# Fitting a Minibinder to a NUDIX Domain Surface

The binder covers a surface where loops of the target, a NUDIX domain-containing protein from the Bacteroidota/Chlorobiota group, display aromatic and aliphatic side chains among charged neighbours. The binder itself has 63 residues and two helices.

Target sequence: MKKLIDAYIYRESSNEIEFLILQRAKDRIYADQWRMVGGKVKQNEEYAHAALREIEEEVQLRPSFFWVVPSINTFFEDKTNQILHIPAFAAKAPGTFSPILDDEHKRYKWIHISEVSDYIFWPEQQRLMVLIANIVEKKQIVSEWIIKY

Starting binder: QNYTEEELEFIISELRALIAWNEEKLKTAGGKERAKLEGILAIARSQLANAQEQLAEVRRRNQ

Predicted structure:
């Protein structure tokens, strides 16, 4: 079973939090759909390293602040009788950041939390974006969640 | 990029769950919420059909 990560890139301005979403250029199933950064964990690769690698590859960002979200995306797949876990990471973009997209994405957008349900279909991803926004807004990032790299 | 059989089975499972969840919400939705749910459902149903076709193709090649 492959291992996956999701990385939620955000920025802060004027007490507002915006998330970076990317529009897929091509995909055999999900073309034109909006998503956050994510991907497969390579053989012998740590989850946090995979998240940083995907962020660099997809948008060329070195995050100013990087932390593990204290909740993960969990799915029970009935056909295989498996529980799947997708760790979530949050990555703060510096104020001067402008994404440079790889060839698998054609556009990007910064969206406010109030717009998430217009772009992101998956309820657990919506929930995690809301959780991140609340933690950041209330300045409740715990030191144990911070990843130094 | 080509999805594996296991990846397609996972995608199909997720899409079926997404569709069922939005179908349930649609039973009581009206106005703008209804239109949004119908849009999501149209896209997800198309993605599901595509994934099912790809899974059938992969299974034929692995035979």
């Amino acid at each position: 079973m492959k291992k996956l990560i999701d990385a939620y890139i955000y920025r802060e301005s004027s007490n507002e939090i915006e998330f970076l979403i990317l529009q897929r250029a091509k995909d055999r199933i999900y073309a034109d759909q909006w998503r956050m950064v994510g991907g497969k964990v390579k053989q012998n690769e740590e989850y946090a390293h995979a998240a940083l690698r995907e962020i660099e590859e997809e948008v060329q960002l070195r995050p100013s602040f990087f932390w593990v979200v204290p909740s993960i995306n969990t799915f029970f797949e009935d056909k295989t009788n498996q529980i799947l876990h997708i760790p979530a990471f949050a990555a703060k973009a510096p104020g001067t950041f402008s994404p440079i997209l790889d060839d698998e994405h054609k556009r990007y957008k910064w969206i406010h939390i109030s717009e998430v349900s217009d772009y992101i279909f998956w309820p657990e991803q919506q929930r995690l974006m809301v959780l991140i926004a609340n933690i950041v807004e209330k300045k409740q990032i715990v030191s144990e969640w911070i990843i130094k790299y | 990029q080509n999805y594996t059989e296991e990846e397609l089975e996972f995608i199909i499972s997720e899409l079926r769950a997404l569709i069922a969840w939005n179908e349930e919400k649609l039973k009581t939705a009206g106005g703008k919420e209804r239109a949004k749910l119908e849009g999501i459902l149209a896209i997800a149903r198309s993605q599901l059909a595509n994934a099912q076709e790809q899974l059938a193709e992969v299974r034929r090649r692995n035979q």

All structures and outcomes here come from comparing computed models, and none is measured. Each candidate is built from, and judged against, the best design so far, called the parent.

## Candidate 1

Tryptophan goes in place of the binder's Gln47, which in helix 2 touches target Ile29 and Tyr30 and hydrogen-bonds to Gln33. Computed binding rises sharply, making this the parent. The ring contacts all three, reaches target Phe121 and hydrogen-bonds to Ala31's backbone. Its breadth probably lets it bridge two hydrophobic loops.

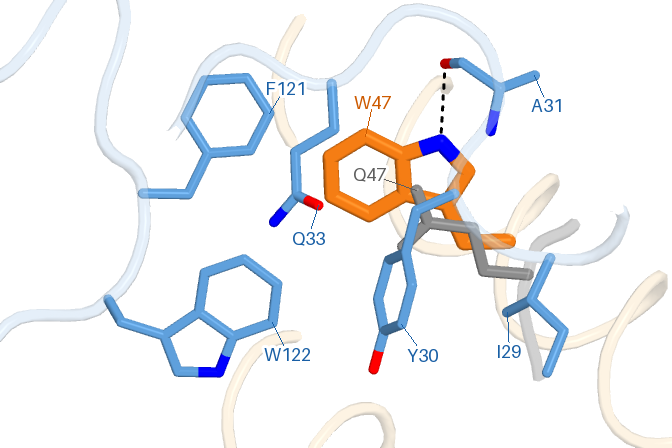
Tryptophan in place of Gln47 near Ile29, Tyr30, Gln33 and Phe121, with the old side chain gray, the new orange and target residues blue. Throughout, dashed lines are the polar contacts of just the one model drawn; the description keeps to bonds found in a majority of the models.

## Candidate 2

This candidate has valine in place of Ile43, which rests on target Phe121, and glutamate in place of Ala51, which rests on target Ile29. It ranks far worse, with no reliable binding pose. Shortening one hydrophobic contact or charging the other could be responsible.

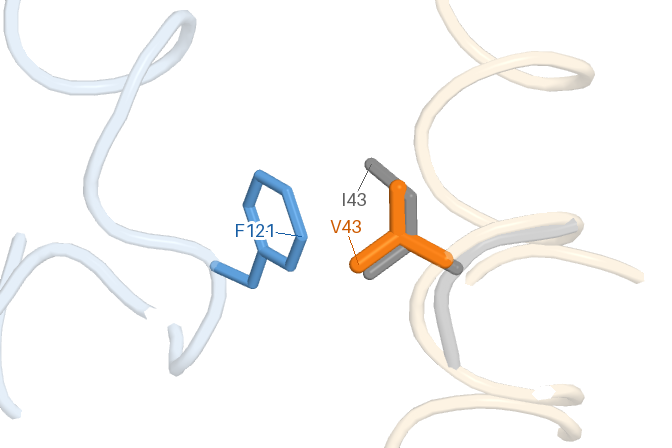
Valine in place of Ile43, overlaid on the parent's pose beside target Phe121.

## Candidate 3

Asparagine appears in place of Ser13, which grazes target Glu77, and glutamate in place of Lys36, which hydrogen-bonds to target Ser117 and pairs with Asp118. The modelled interface deteriorates severely, leaving the binder's placement uncertain. Repulsion from Asp118 is plausible, though neither substitution is tested alone.

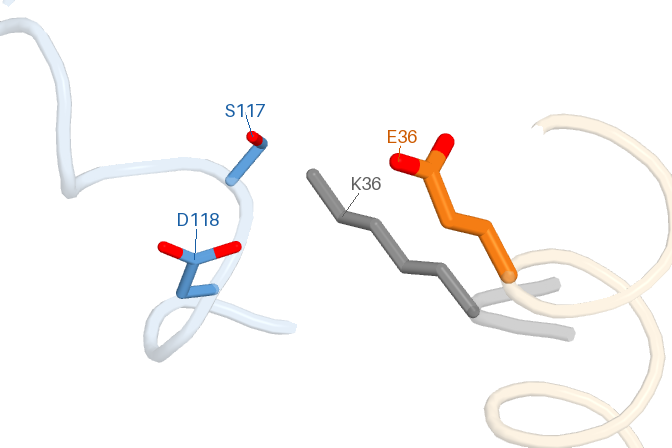
Glutamate in place of Lys36, with target Ser117 and Asp118.

## Candidate 4

Tyrosine stands in place of Phe10, a helix 1 residue against target Glu77 and Leu84. The ranking is about the same, so the parent stays. Tyrosine keeps Glu77 but loses Leu84, and its hydroxyl brings no apparent benefit.

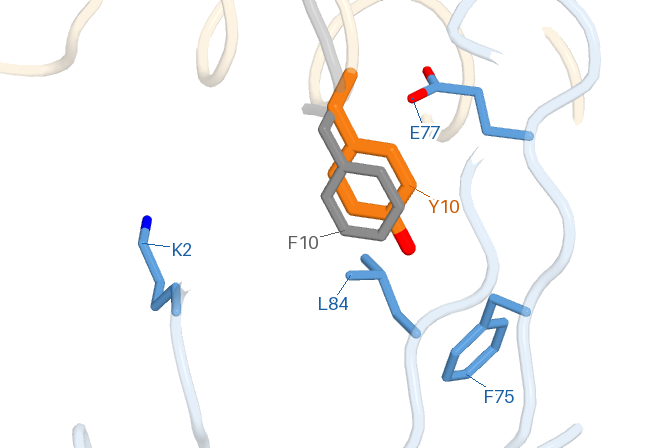
Tyrosine in place of Phe10, with target Phe75, Glu77 and Leu84.

## Candidate 5

With tyrosine in place of Trp21, which lies on target Pro123, computed binding is essentially unchanged. The smaller ring still meets the proline, suggesting that either aromatic serves. The parent keeps tryptophan.

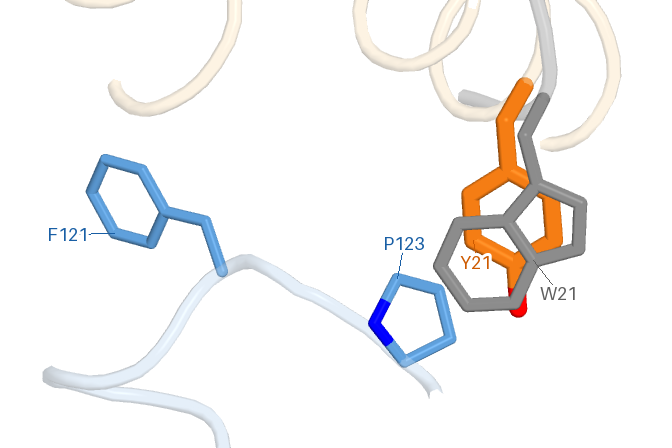
Tyrosine in place of Trp21, with target Phe121 and Pro123.

## Candidate 6

Leucine is tried in place of Trp47, which spans target Ile29, Tyr30, Gln33 and Phe121. The candidate is expected to be a much weaker binder and finds no dependable pose. Hydrophobicity alone seems insufficient without the ring's reach.

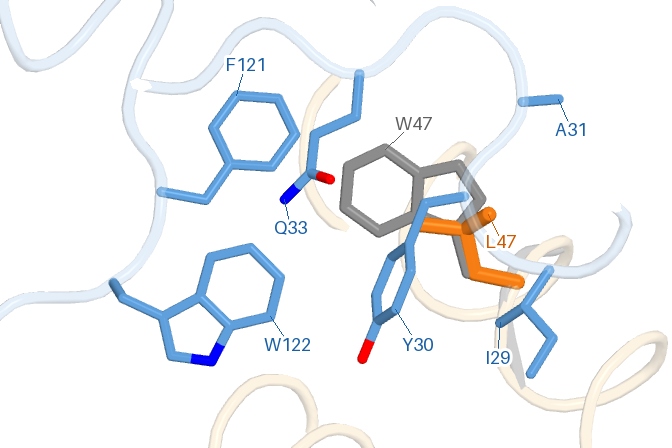
Leucine in place of Trp47, overlaid on the parent's pose near target Ile29, Tyr30, Gln33 and Phe121.

## Candidate 7

Proline in place of Leu18, which contacts target Phe121 and Trp122, accompanies tyrosine in place of Trp21, over target Pro123. Computed binding drops steeply. Proline retains both partners, but the tyrosine loses steady contact. Since that tyrosine is tolerated alone, the likely cause is proline, which lacks a backbone NH and distorts helices.

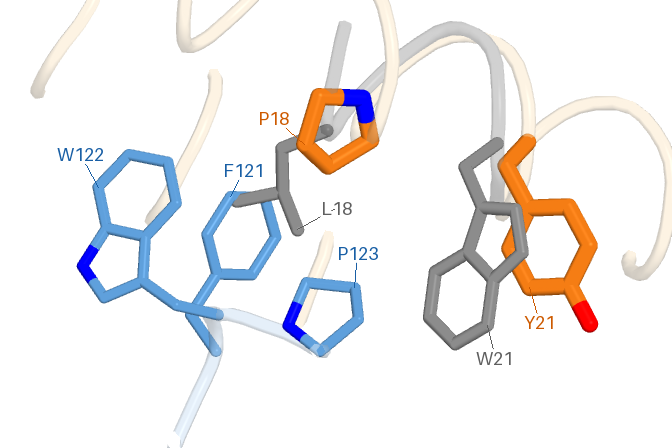
Proline in place of Leu18 and tyrosine in place of Trp21, with target Phe121, Trp122 and Pro123.

## Candidate 8

Aspartate goes in place of Leu15, which nestles against target Tyr30 and Trp122. The result ranks far worse and cannot be positioned with confidence. Burying a carboxylate against aromatic rings probably costs its hydration with little in return.

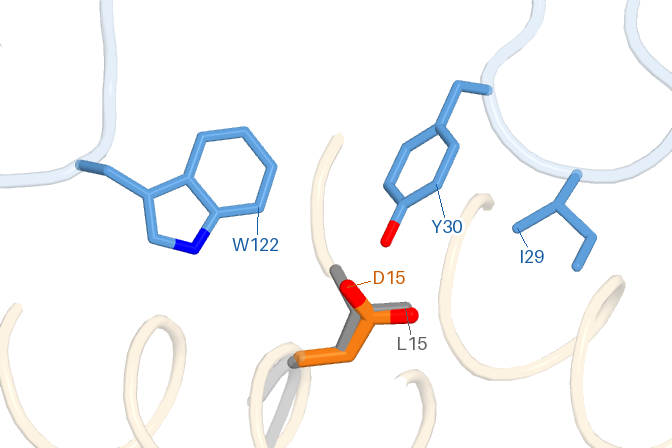
Aspartate in place of Leu15, overlaid on the parent's pose near target Tyr30 and Trp122.

## Candidate 9

Glutamine in place of Glu14, which brushes target Phe75 and Trp122, joins leucine in place of the loop-bridging Trp47. The modelled interface deteriorates. Glutamine contacts Trp122, while leucine keeps Ile29, Tyr30 and Gln33 but misses Phe121 and the Ala31 hydrogen bond. The decline is milder than with leucine alone, so removing the binder's negative charge may compensate partly.

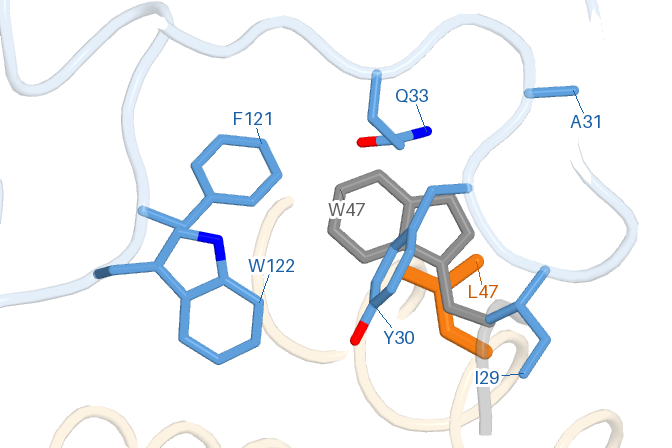
Leucine in place of Trp47, with target Ile29, Tyr30, Gln33 and Phe121.

## Candidate 10

Here lysine is in place of Glu14, only lightly touching target Phe75 and Trp122, and tyrosine in place of Asn22, which has no steady partner. Computed binding goes up, and both substitutions enter the parent. Lysine lies against the two rings, which can favour a cation. Tyrosine meets target Phe121 and hydrogen-bonds to its backbone. Either or both could explain the gain.

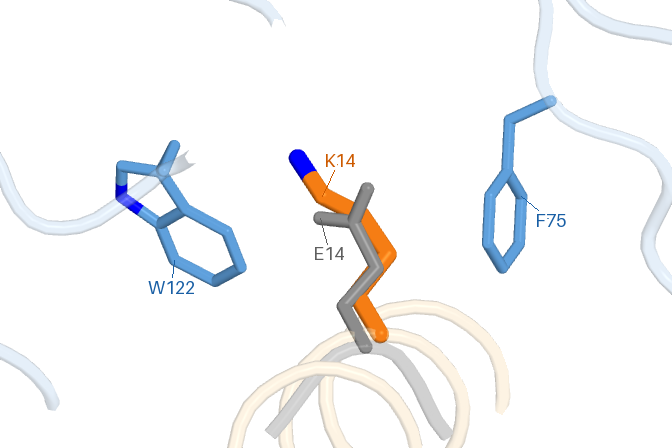
Lysine in place of Glu14, with target Phe75 and Trp122.

## Candidate 11

Tyrosine comes in place of Ile11, which touches target Ile29, and methionine in place of Gln54, which touches target Arg28 and Ile29. This is expected to be a stronger binder and becomes the parent. Methionine keeps the same partners. Tyrosine adds target Tyr30, Trp122 and a hydrogen bond to Gln33, while binder Trp47 gives up Ile29 and Tyr30. The tyrosine's wider reach plausibly helps, but its share is not isolated.

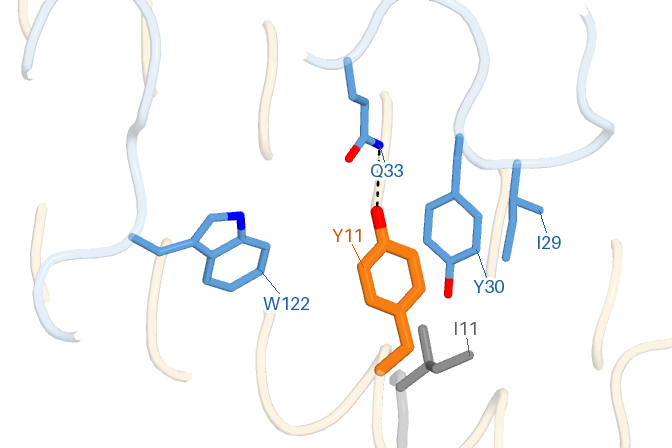
Tyrosine in place of Ile11, with target Ile29, Tyr30, Gln33 and Trp122.

## Candidate 12

Leucine in place of Tyr11, which contacts target Ile29, Tyr30, Gln33 and Trp122, is paired with glutamate in place of Asn50, which hydrogen-bonds to target Arg28's backbone. The pair ranks worse. Leucine loses Trp122 and Gln33, and glutamate trades the backbone bond for packing and a salt bridge with Arg28. These gains apparently fail to cover the losses.

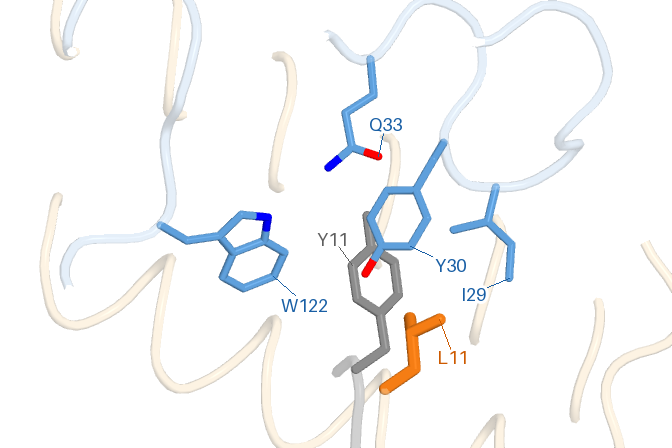
Leucine in place of Tyr11, with target Ile29, Tyr30, Gln33 and Trp122.

## Candidate 13

Arginine sits in place of Glu9, which lacks a steady contact, and glutamate in place of Met54, beside target Arg28 and Ile29. Computed binding holds roughly level, and neither is kept. Arginine skims target Glu77 and Thr80. Glutamate preserves the packing and forms a salt bridge with Arg28, perhaps too exposed to add much.

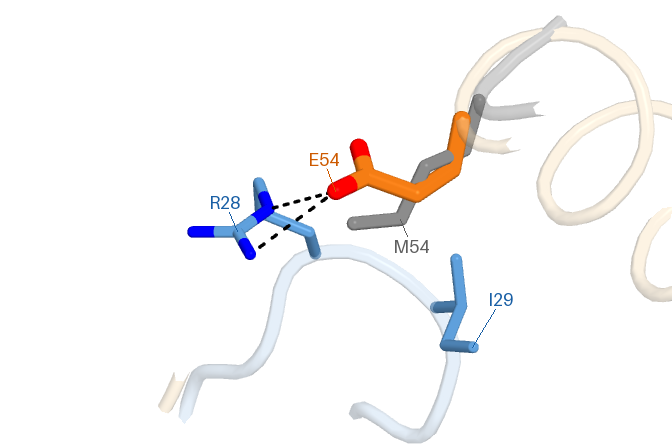
Glutamate in place of Met54, with target Arg28 and Ile29.

## Candidate 14

Histidine in place of Glu9, again without a steady partner, sends computed binding down. Histidine makes no lasting contact either. Elsewhere, binder Glu6 stops packing against target Met1, and binder Lys14 loses a salt bridge to target Glu124. Local contacts do not explain these shifts.

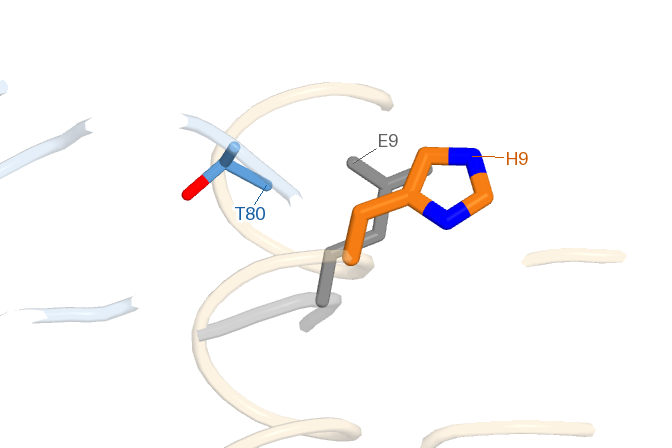
Histidine in place of Glu9, with target Thr80.

## Candidate 15

This candidate carries histidine in place of Trp47, now against target Gln33 and Phe121, and isoleucine in place of Asn50, bonded to target Arg28's backbone. It ranks far worse. Histidine hydrogen-bonds to Gln33 but misses Phe121, while isoleucine touches Arg28 and Ile29 without the backbone bond. Either loss may matter, and the first echoes candidate 9.

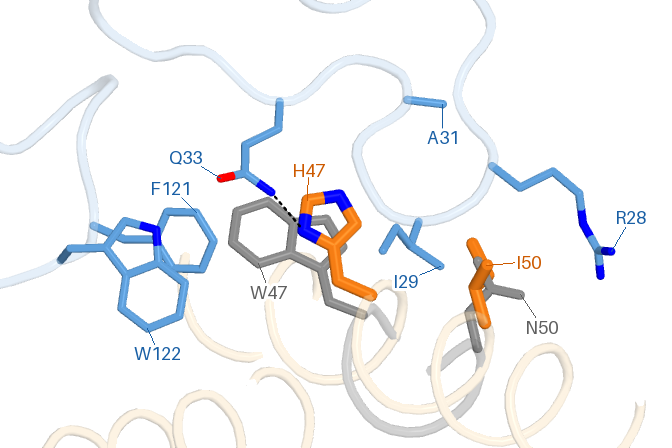
Histidine in place of Trp47 and isoleucine in place of Asn50, with target Arg28, Ile29, Gln33 and Phe121.

## Candidate 16

Asparagine goes in place of Ile40, which leans on target Phe121. The modelled interface deteriorates greatly. Asparagine still touches the ring, but binder Tyr11 loses target Ile29 and its bond to Gln33. A polar amide probably suits this hydrophobic spot poorly and unsettles the wider fit.

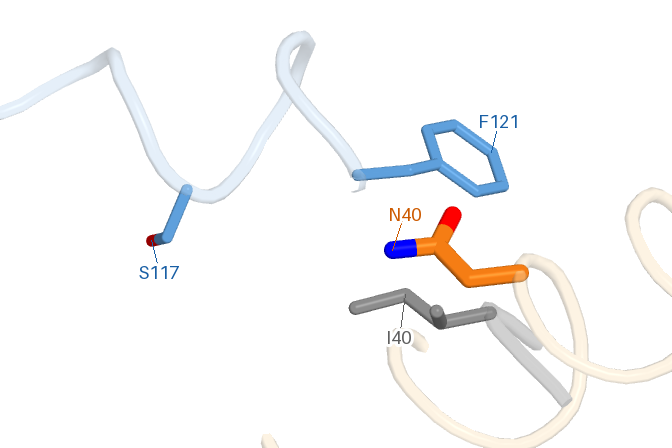
Asparagine in place of Ile40, with target Ser117 and Phe121.

## Candidate 17

Alanine in place of Leu18, against target Phe121 and Trp122, comes with tyrosine in place of Trp21, against target Pro123. A weaker binder is expected. Both positions keep their partners, though binder Ile43 loses Phe121. Tyrosine is neutral in candidate 5, so suspicion falls on alanine filling too little space.

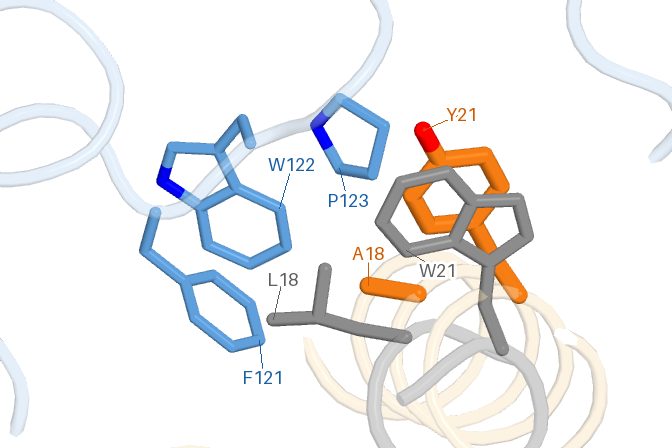
Alanine in place of Leu18 and tyrosine in place of Trp21, with target Phe121, Trp122 and Pro123.

## Candidate 18

Arginine stands in place of Glu57, which forms a salt bridge with target Arg28. Computed binding goes down. The new arginine has no steady contact, consistent with exchanging attraction for like-charge repulsion.

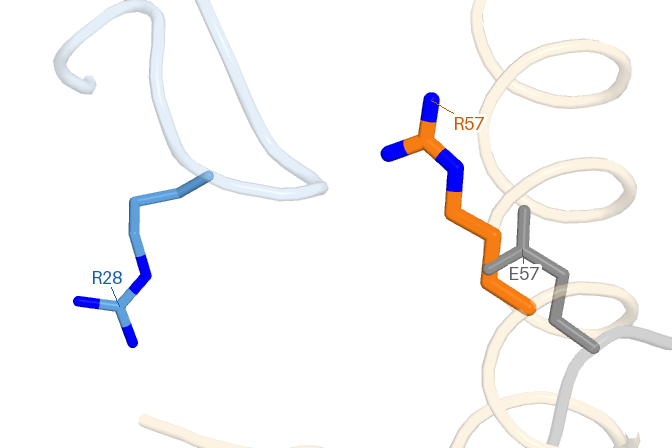
Arginine in place of Glu57, with target Arg28.

## The resulting design

Candidate 11 is the best overall, ranking far better than the start with a confidently predicted interface. Its substitutions give the binder Tyr11, Lys14, Tyr22, Trp47 and Met54.

Final binder: QNYTEEELEFYISKLRALIAWYEEKLKTAGGKERAKLEGILAIARSWLANAQEMLAEVRRRNQ

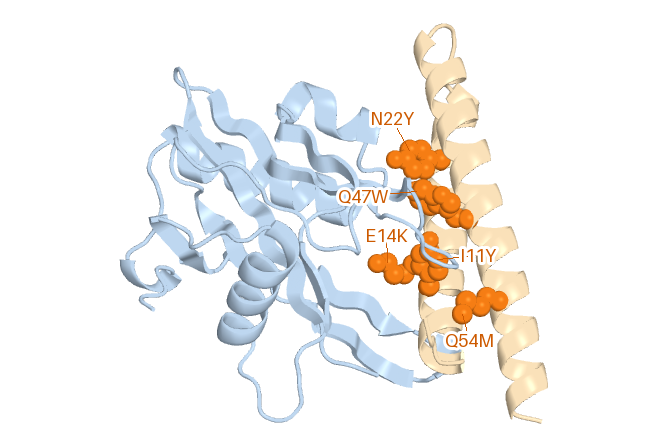
The final complex, with the target pale blue, the binder pale orange and side chains that differ from the start as orange spheres.

## What the target wants

The predictions favour hydrophobic cover over target Phe121, Trp122, Ile29 and Tyr30. Binder position 47 does best with tryptophan, which reaches Phe121 where leucine and histidine do not. Leu15, Leu18 and Ile40 supply aliphatic bulk, and position 21 accepts tryptophan or tyrosine. Tyr11 and Tyr22 combine packing with hydrogen bonds, although each arrives alongside another substitution.

Around this core, the favoured design matches charges: binder Lys14 with target Glu124, Lys36 with Asp118, and Glu57 with Arg28. Binder Asn50 bonds to the target's backbone.

The models disfavour polar or charged groups at binder positions 15 and 40, proline or alanine at 18, smaller side chains at 47, and reversing charges already paired with the target.